# Reshaping a minibinder for an IS200-like transposase

The starting design is a 68-residue minibinder with four helices. It lays its first two helices, and the loop between them, across a transposase IS200-like domain-containing protein from the Patescibacteria group. The target sequence may cover just one domain of that protein.

Target: MSARPAIFYPQGFYHVYNRGHNKQIIFYDAKDYRRYLKRLGEYLQKHEVTLLAYCLMPNHVHLLLRQDGDELIDRFIHRLHTAYTMYFNKKYEKVGAVFQGRFKAKLIDTDEYLLHVSRYIHINPVELFDTHAQGPALSVELETYPWSSYGEYVNPRSKCISDPTIIRNYFSNSPLRGKTTYRSFLEEYLGMISKDRLAEISGGKL

Starting design: MTEKEIKKGGFSFIEHMIDMYYNDDISEKMLLLQLLIFAKEQNVSEEEFSKVLRPKEYEKFLKEVAAR

In silico complex, binder last:
């Protein structure tokens, strides 16, 4: 049995994550991503859960959630992943698990910790990009990655599945280390890392 | 928020990333990227890092910092 299970309670913040069984691809095409996001959006309307951030990667998912009421977020996630599993198995003529066991969850108990997790989630797609892209090009690729919430944070015209106001309010009310926007919080230090350095770290895939 | 409280939140995040790494939930390269961003952003000393990294990971981090 792995590490201690998370304790779910009202107003708690959680990093929820899971991956494909045996690290398999769980999203092959745009329809698969859209199906997961559609169900995610529908279940957010039916459960007392706020989605702060998300990123769907080809073989894993990250969600940043707040439990708003007494119903545990584990029921919300279980229903979402069960629905996606049924879709995936029907579409690809498979049986059995799509995800590697039960989702994992980590309680996020301070504001600074929460900000870091949100940035980690939004930076995840750099693993998919051309690592010779740097600075403005990398920022554009992150913002336009269709299956994460980063665009919802930085583009005022974006339609939102997430609720970015909770995290953005930290920058409006109390600038963090001189950062006054979420964009500057995420992008400044990533842009300082050299292109050759990122390529070496990623093996060409960072 | 004090500087100590800010660094504590950052170290909580780094400990979470390290735990994910040992559970095979984050790649080594993504972990090293998060360590580099955190070190640069929060001006974290070598001594402060040595308290949260296992010796093997600390050596890898020092090599990455020195290579930049």
């Amino acid at each position: 049995m792995s590490a201690r299970p998370a304790i779910f309670y009202p107003q708690g913040f959680y990093h929820v994550y899971n991956r494909g069984h045996n690290k398999q691809i769980i999203f092959y095409d745009a329809k698969d991503y859209r199906r997961y996001l559609k169900r995610l959006g529908e279940y957010l309307q039916k459960h007392e859960v706020t989605l702060l951030a998300y990123c769907l990667m080809p073989n894993h998912v990250h969600l940043l959630l707040r439990q708003d009421g007494d119903e545990l977020i584990d029921r919300f996630i279980h229903r979402l992943h069960t629905a996606y599993t049924m879709y995936f198995n029907k579409k690809y003529e498979k049986v059995g698990a799509v995800f590697q066991g039960r989702f994992k969850a980590k309680l996020i108990d301070t504001d600074e910790y929460l900000l870091h997790v949100s940035r980690y989630i939004h930076i995840n797609p750099v693993e998919l990009f051309d690592t010779h892209a740097q600075g403005p090009a990398l920022s554009v690729e992150l913002e336009t990655y269709p299956w994460s919430s980063y665009g919802e944070y930085v583009n005022p015209r974006s339609k939102c599945i997430s609720d970015p106001t909770i995290i953005r309010n930290y920058f409006s009310n109390s600038p963090l280390r001189g950062k006054t926007t979420y964009r500057s919080f995420l992008e400044e230090y990533l842009g300082m890392i050299s292109k050759d350095r990122l390529a070496e770290i990623s093996g060409g895939k960072l | 928020m004090t500087e100590k409280e800010i660094k504590k939140g950052g170290f909580s995040f780094i400990e979470h990333m390290i735990d994910m790494y040992y559970n095979d939930d984050i790649s080594e390269k993504m972990l090293l990227l998060q360590l580099l961003i955190f070190a640069k952003e929060q001006n974290v000393s070598e001594e402060e890092f040595s308290k949260v990294l296992r010796p093997k990971e600390y050596e890898k981090f020092l090599k990455e910092v020195a290579a930049r």

In the binder's first helix, Phe13 nestles among target Tyr113, His116, Val117 and Tyr120. The loop's Asp24 and Asp25 meet a positive patch formed by target Arg19, Lys23 and Lys104, while the second helix runs past target Tyr120 and Tyr189. These structures and all the binding effects below are plausible, but they are computed rather than measured.

Each mutant is built on the running best and compared with it. Residues belong to the binder unless marked as the target's.

## 1. What do Ile6 to Val, Gly9 to Met, Gly10 to Leu and Ala67 to Asp do?

Together they are predicted to be neutral. In the first helix, Met9 rests against target Glu112, Tyr113 and His116, and Leu10 against target His116, a surface the glycines only graze. But the shorter Val6 lets go of target Glu112, and Asp67 in the last helix loses a faint touch on target Arg197. Gains and losses may cancel, and the starting design stays.

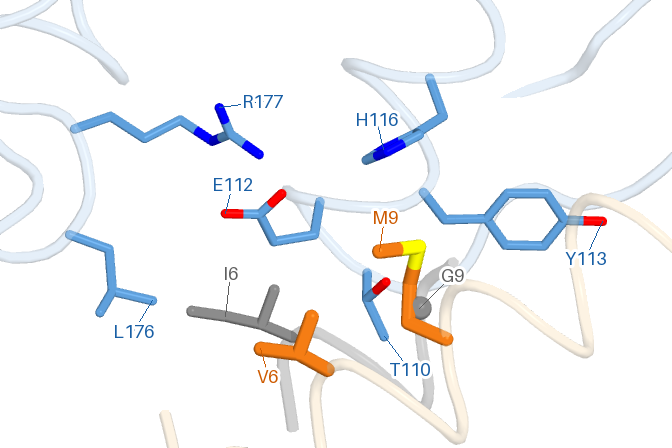
Gly9 to Met and Ile6 to Val near target Glu112, Tyr113 and His116, with old side chains gray, new ones orange and target residues blue. In every panel, a dashed line is a polar contact in that particular model; the text follows the consensus of the predictions, so the two can differ.

## 2. How about Phe13 to Met, His16 to Lys, Lys29 to His and Val65 to Gln?

Predicted binding is far weaker. The mutant cannot be placed reliably, so its contacts are unknown. It replaces the well-surrounded Phe13 ring, the His16 that hydrogen-bonds to target His15, and the Lys29 that reaches target Ser202. Any of these could matter, whereas Val65 has no lasting contact to lose.

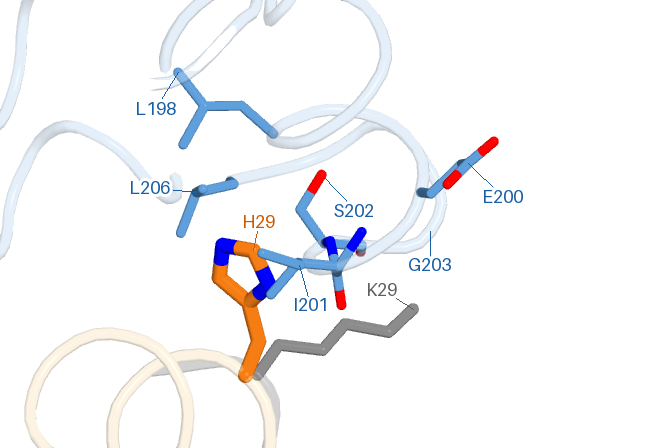
Lys29 to His, overlaid on the earlier pose, near target Ile201 and Ser202.

## 3. What follows from Met1 to Leu and Met30 to Gln?

Computed binding is about the same, and neither is kept. At the chain's tip, Leu1 retains target Asp111 and adds target Glu112. In the second helix, polar Gln30 gives up methionine's contacts with target Tyr120 and Glu127, a loss that is either cheap or offset elsewhere.

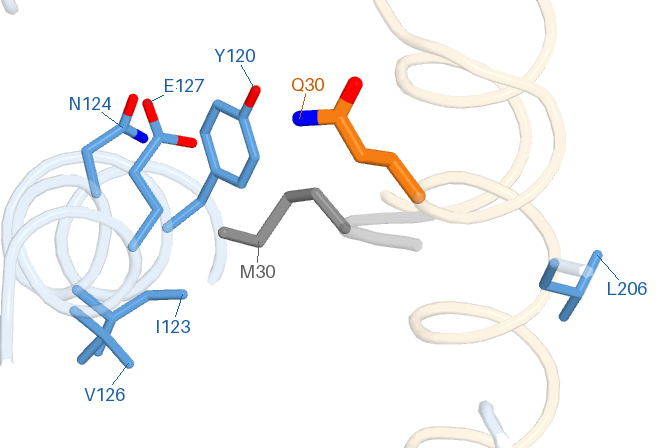
Met30 to Gln beside target Tyr120 and Glu127.

## 4. What happens with Lys29 to Phe and Ser50 to Val?

This mutant is predicted to bind more tightly and becomes the running best. Lys29, in the second helix, lies against target Ile201 and hydrogen-bonds to the backbone of target Ser202. Phe29 instead settles among target Val126, Glu127, Lys195 and Leu198. In the third helix, Val50 reaches target Ile201, where serine has no stable contact. Both probably bury more nonpolar surface, though their contributions cannot be separated.

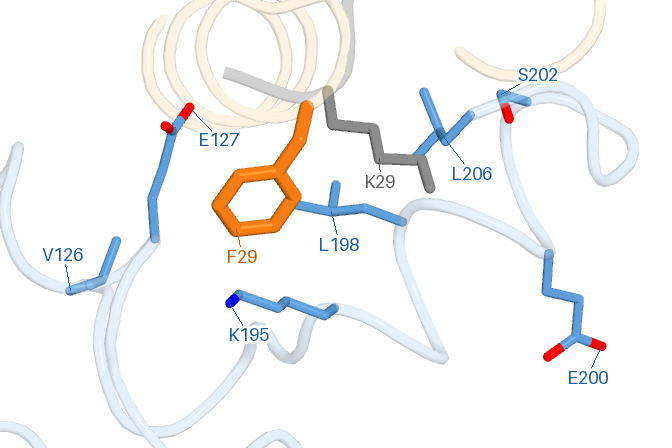
Lys29 to Phe among target Val126, Glu127, Lys195 and Leu198.

## 5. Do Asp19 to Asn and Ile37 to Val change anything?

The pair scores level with the running best and is set aside. Asn19, in the first helix, drops aspartate's contacts with target Ser2 and Ala3, suggesting that these matter little. In the second helix, the smaller Val37 still reaches target Tyr189.

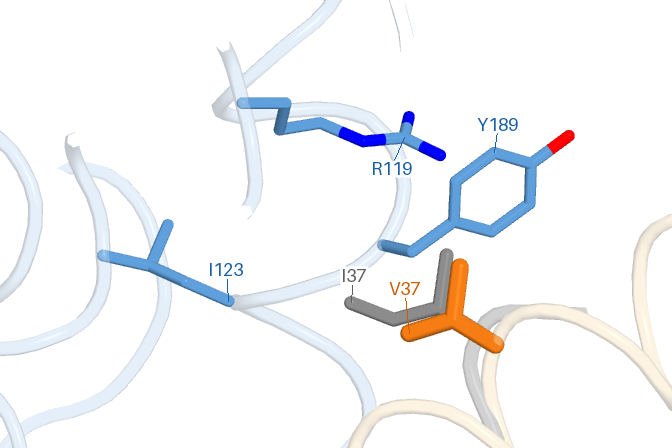
Ile37 to Val next to target Tyr189.

## 6. How do Met17 to Phe, Glu28 to Trp, Leu33 to Ile and Lys40 to Ile fare?

Computed binding goes down. Phe17 adds target Val117 to its contact with target Tyr120, but the binder shifts and Phe13 loses both. A second ring one turn along the helix may be crowding out the first. In the second helix, Trp28 loses target Leu206 and Ile33 loses target Leu198, while Ile40 keeps lysine's partners.

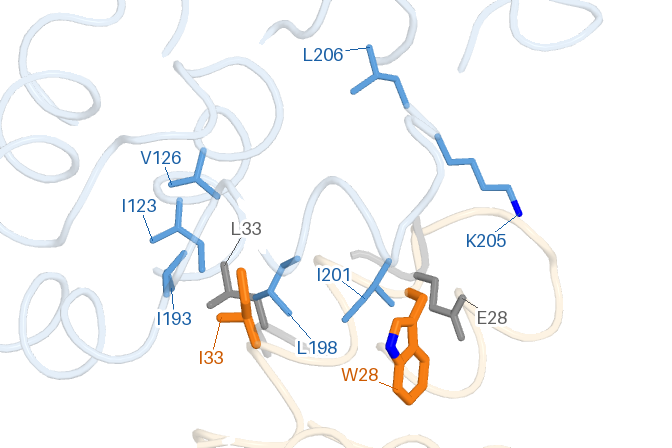
Leu33 to Ile and Glu28 to Trp near target Ile193, Leu198 and Leu206.

## 7. What comes of Gly10 to Arg, Phe11 to Ile, Met20 to Leu and Met30 to Leu?

Predicted binding is stronger, and all four are carried forward. Arg10 forms a salt bridge with target Glu112 that glycine cannot offer, despite sitting near the positive target Arg177. Leu20, in the first helix, keeps target Tyr17 and trades target His15 for Tyr120. Leu30 holds target Asn124 and Glu127 but releases target Tyr120 and Ile123, and position 11 stays off the interface. The salt bridge is an appealing explanation, but this mutant does not isolate it.

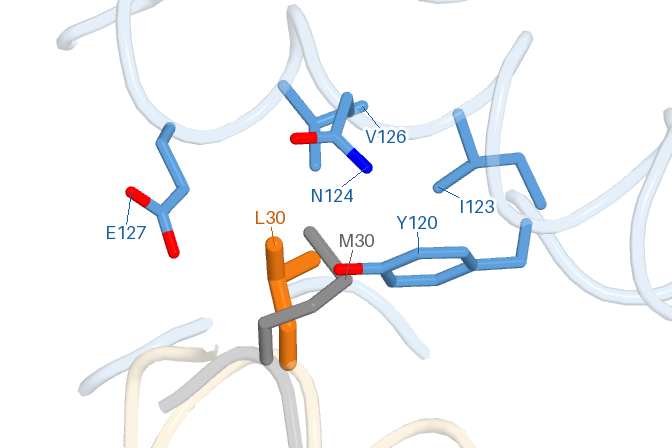
Met30 to Leu near target Tyr120, Asn124 and Glu127.

## 8. What about Ser12 to Gly and Ser27 to Tyr?

They are predicted to be strongly deleterious. In the loop, Ser27 hydrogen-bonds to target Glu127. The much larger tyrosine still touches that residue, but bonds to target Asn59 instead. Gly12 nearly loses target Tyr113, and glycine's flexibility may also loosen the first helix. Either replacement could be responsible.

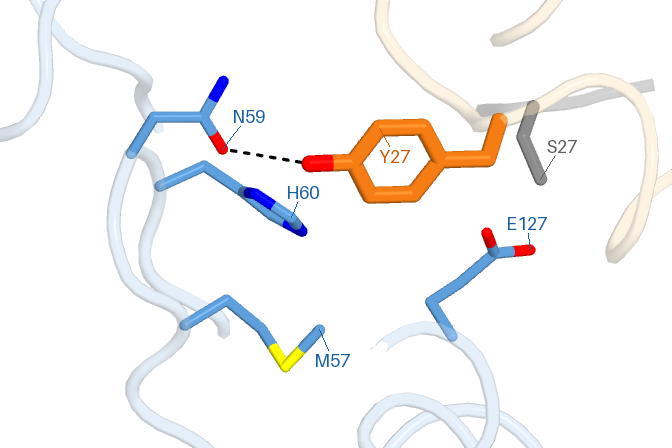
Ser27 to Tyr beside target Asn59, His60 and Glu127.

## 9. Where do Glu28 to Lys and Phe49 to Asn lead?

The mutant scores below the running best. Lys28 only brushes target Leu206, on which glutamate rests, and Asn49 in the third helix loses phenylalanine's contact with target Ile201. A small polar group is probably a poor partner for that oily side chain.

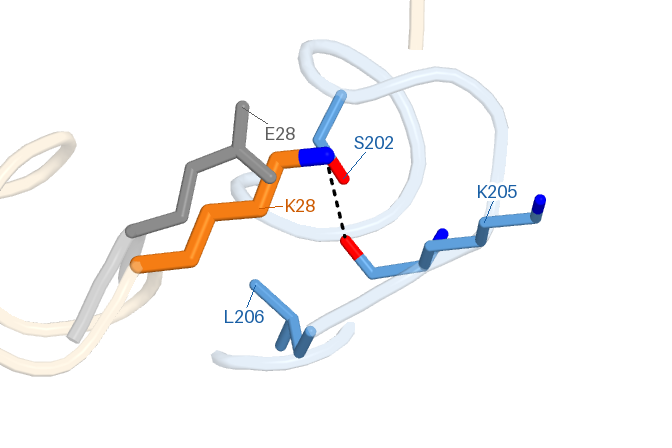
Glu28 to Lys near target Lys205 and Leu206.

## 10. What is the effect of Glu28 to Trp, Leu30 to Glu, Leu33 to Val and Lys40 to His?

This second-helix mutant is predicted to bind more weakly. Trp28, Val33 and His40 keep their predecessors' partners. Glu30 gains a hydrogen bond to target Tyr120, but puts a negative charge beside target Glu127, where leucine is uncharged. Repulsion is a plausible cause, since uncharged Gln30 appears in a neutral mutant.

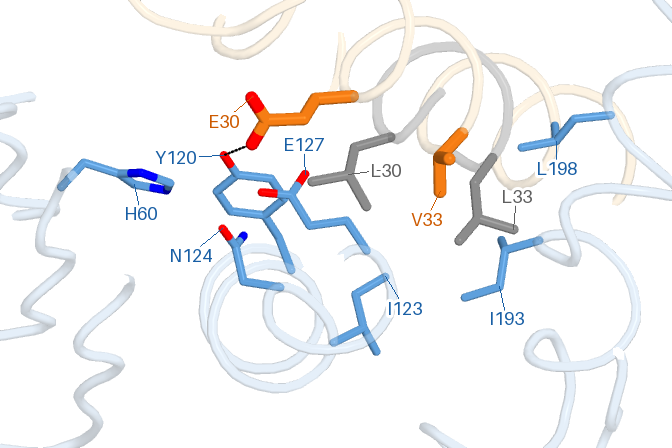
Leu30 to Glu and Leu33 to Val near target Tyr120, Glu127 and Ile193.

## 11. How do Gln34 to Ala, Ile37 to Asn, Glu46 to Leu and Lys51 to Arg compare?

Predicted binding is weaker. In the second helix, Ala34 exchanges contact with target Tyr120 for a backbone hydrogen bond to target Tyr189, and Asn37 sets a polar group against that ring in place of isoleucine. In the third, Leu46 touches target Ile201 but forfeits the salt bridge to target Arg197, while position 51 remains out of contact. The cost may be shared.

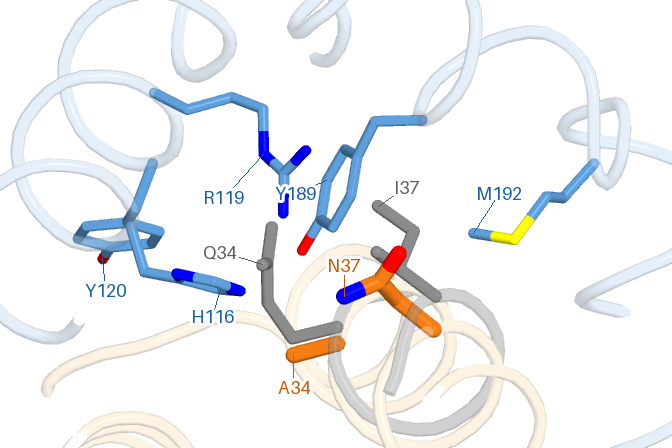
Ile37 to Asn and Gln34 to Ala near target Tyr120, Tyr189 and Met192.

## 12. Do Asp25 to Glu and Leu32 to Val make a difference?

They are predicted to be neutral and are not kept. The loop's Glu25 preserves the salt bridge to target Lys104 and the contact with target Tyr17, so either acid seems to fit. In the second helix, Val32 meets target Leu198 instead of Leu206.

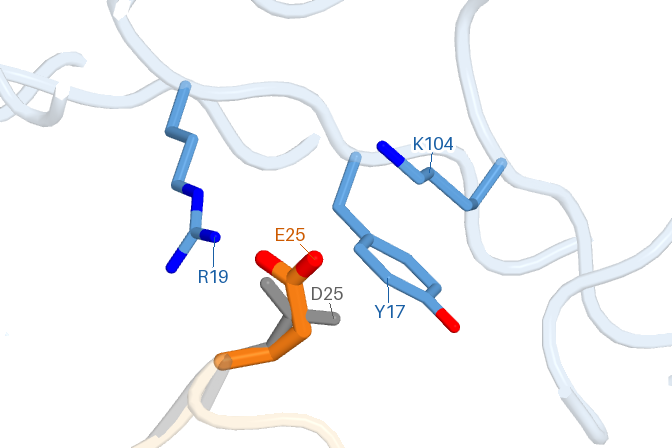
Asp25 to Glu beside target Tyr17, Arg19 and Lys104.

## 13. What do Met1 to Asn and Asp24 to Asn bring?

Computed binding holds about steady, and the running best stays. Asn1 leaves target Asp111 and Glu112. Asn24 loses the salt bridges to target Arg19 and Lys23 but keeps the backbone hydrogen bond to the former. Those charge pairs may be worth little, perhaps because water competes for them.

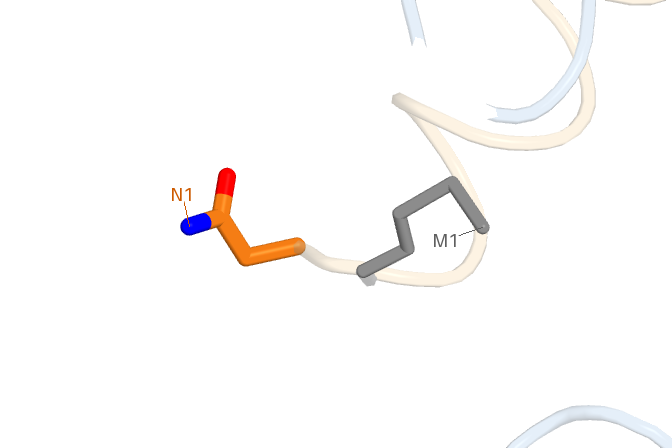
Met1 to Asn, with the old binder overlaid on the new pose.

## 14. How does the binder take Met17 to Leu and Phe49 to Leu?

It is predicted to bind more weakly. Leu17 touches target Tyr120 as methionine does, but Leu49 falls short of target Ile201. Asparagine loses the same contact, so position 49 may need phenylalanine's reach as well as its oiliness, though neither replacement is tested alone.

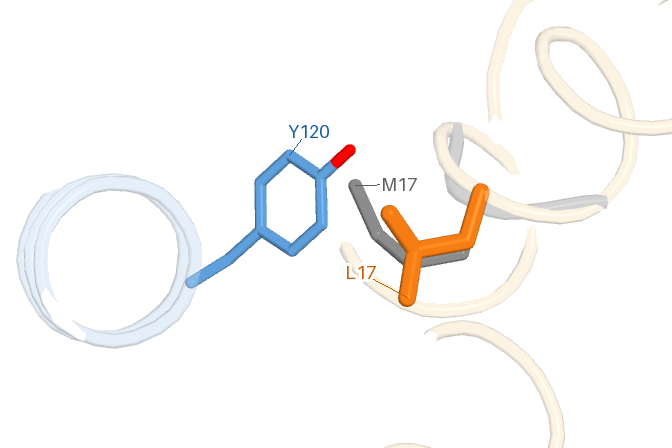
Met17 to Leu against target Tyr120.

## 15. What results from Gly9 to Phe and Phe13 to Met?

The mutant scores far below the running best. Phe9 spreads over target Glu112, Tyr113 and His116, yet Ile6 and Arg10 lose their holds on target Glu112. Met13 keeps most of phenylalanine's neighbors but misses target Tyr120. Since bulky Met9 is tolerated in the first mutant, the lost ring at 13 is the likelier cause.

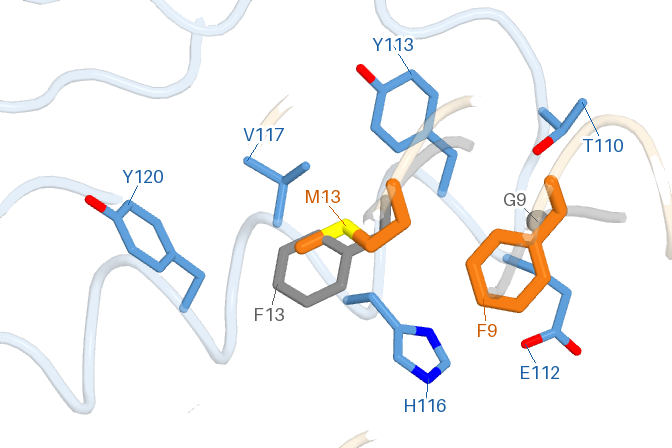
Phe13 to Met and Gly9 to Phe along target Glu112, Tyr113, His116 and Tyr120.

## 16. And Ile6 to Met with Arg10 to Ile?

Computed binding goes down. Met6 still meets target Glu112. Ile10 lies against target Glu112 and His116 but cannot form arginine's salt bridge, which supports the idea that this charge pair is useful.

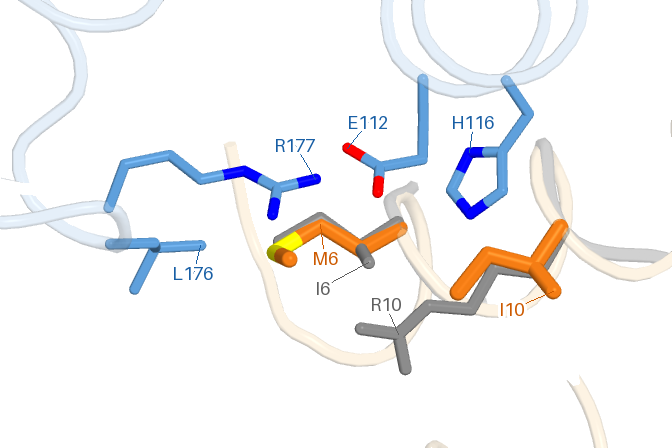
Arg10 to Ile and Ile6 to Met near target Glu112, His116 and Arg177.

## 17. What do Ser12 to Thr, Phe13 to Leu, Glu28 to Leu and Phe29 to Tyr add up to?

Predicted binding is much weaker. Thr12 keeps target Tyr113, but Leu13, like methionine, fails to reach target Tyr120. Leu28 leaves target Leu206, while Tyr29 picks it up and loses target Ile193. Position 13 is again a suspect, though not the only one.

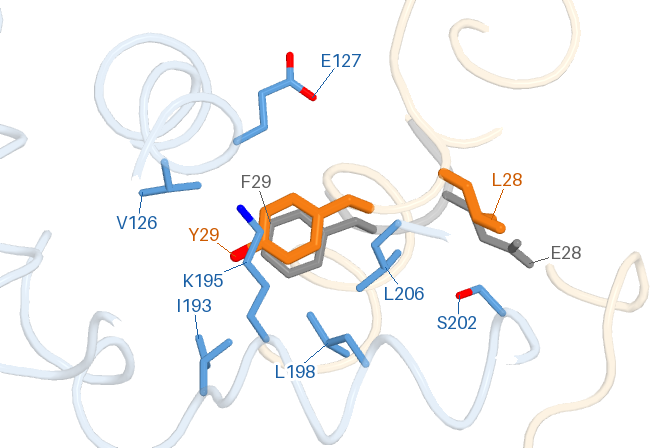
Phe29 to Tyr and Glu28 to Leu near target Ile193, Leu198 and Leu206.

## 18. How do Ser12 to Ala, Ser27 to Met, Phe29 to Tyr and Leu36 to Met turn out?

Computed binding goes down sharply. Ala12 retains target Tyr113, but Met27 cannot keep serine's hydrogen bond to target Glu127. Tyr29 loses target Val126, Ile193 and Lys195, perhaps because its hydroxyl suits that largely nonpolar site poorly. Further along the helix, Met36 only skims target Met192, against which leucine sits.

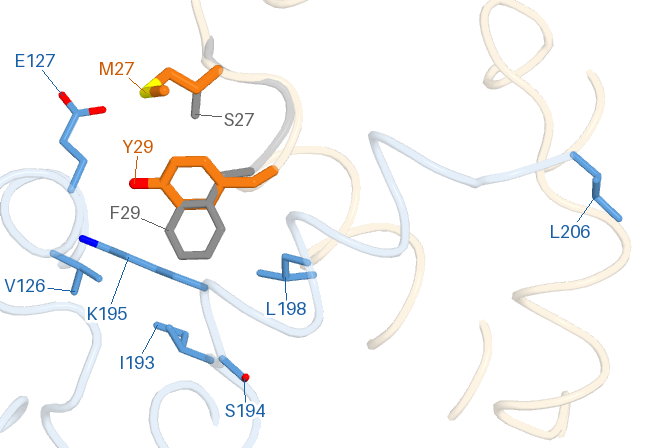
Phe29 to Tyr and Ser27 to Met near target Val126, Glu127 and Leu198.

## What this target wants

The best design overall is mutant 7. It carries Lys29 to Phe and Ser50 to Val, plus Gly10 to Arg, Phe11 to Ile, Met20 to Leu and Met30 to Leu. It is predicted to bind more tightly than the start, with a confidently modelled interface.

Final design: MTEKEIKKGRISFIEHMIDLYYNDDISEFLLLLQLLIFAKEQNVSEEEFVKVLRPKEYEKFLKEVAAR

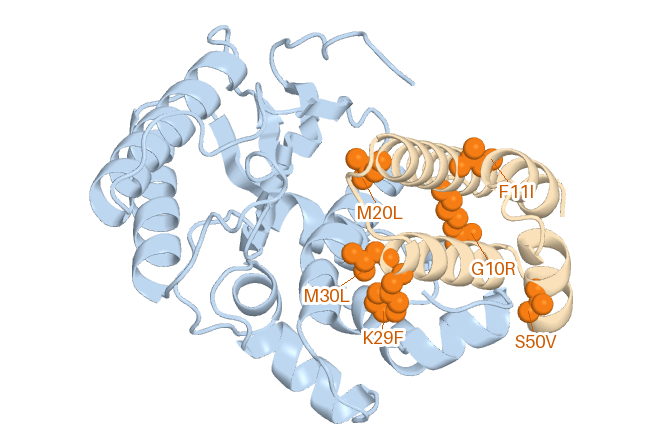
The final complex, with the target pale blue, the binder pale orange and side chains that differ from the start as orange spheres.

Every mutant combines replacements, so lessons about single positions are inferences. The predictions favor phenylalanine at 13, spanning target Tyr113 to Tyr120, and at 29, among target Val126, Ile193 and Leu198. They also favor nonpolar cover for target Ile201 from Phe49 and Val50.

Among polar contacts, they favor Arg10 opposite target Glu112 and a small hydrogen-bonding serine at 27 opposite target Glu127. Position 1 and the charge at 24 appear more forgiving, and either acid serves at 25.

They argue against swapping the rings at 13 or 49 for nonaromatic side chains, and against tyrosine at 29, bulk at 27, a ring at 17 or a negative charge at 30. Ser12 is also safest left alone, since every mutant that replaces it is predicted to bind far more weakly.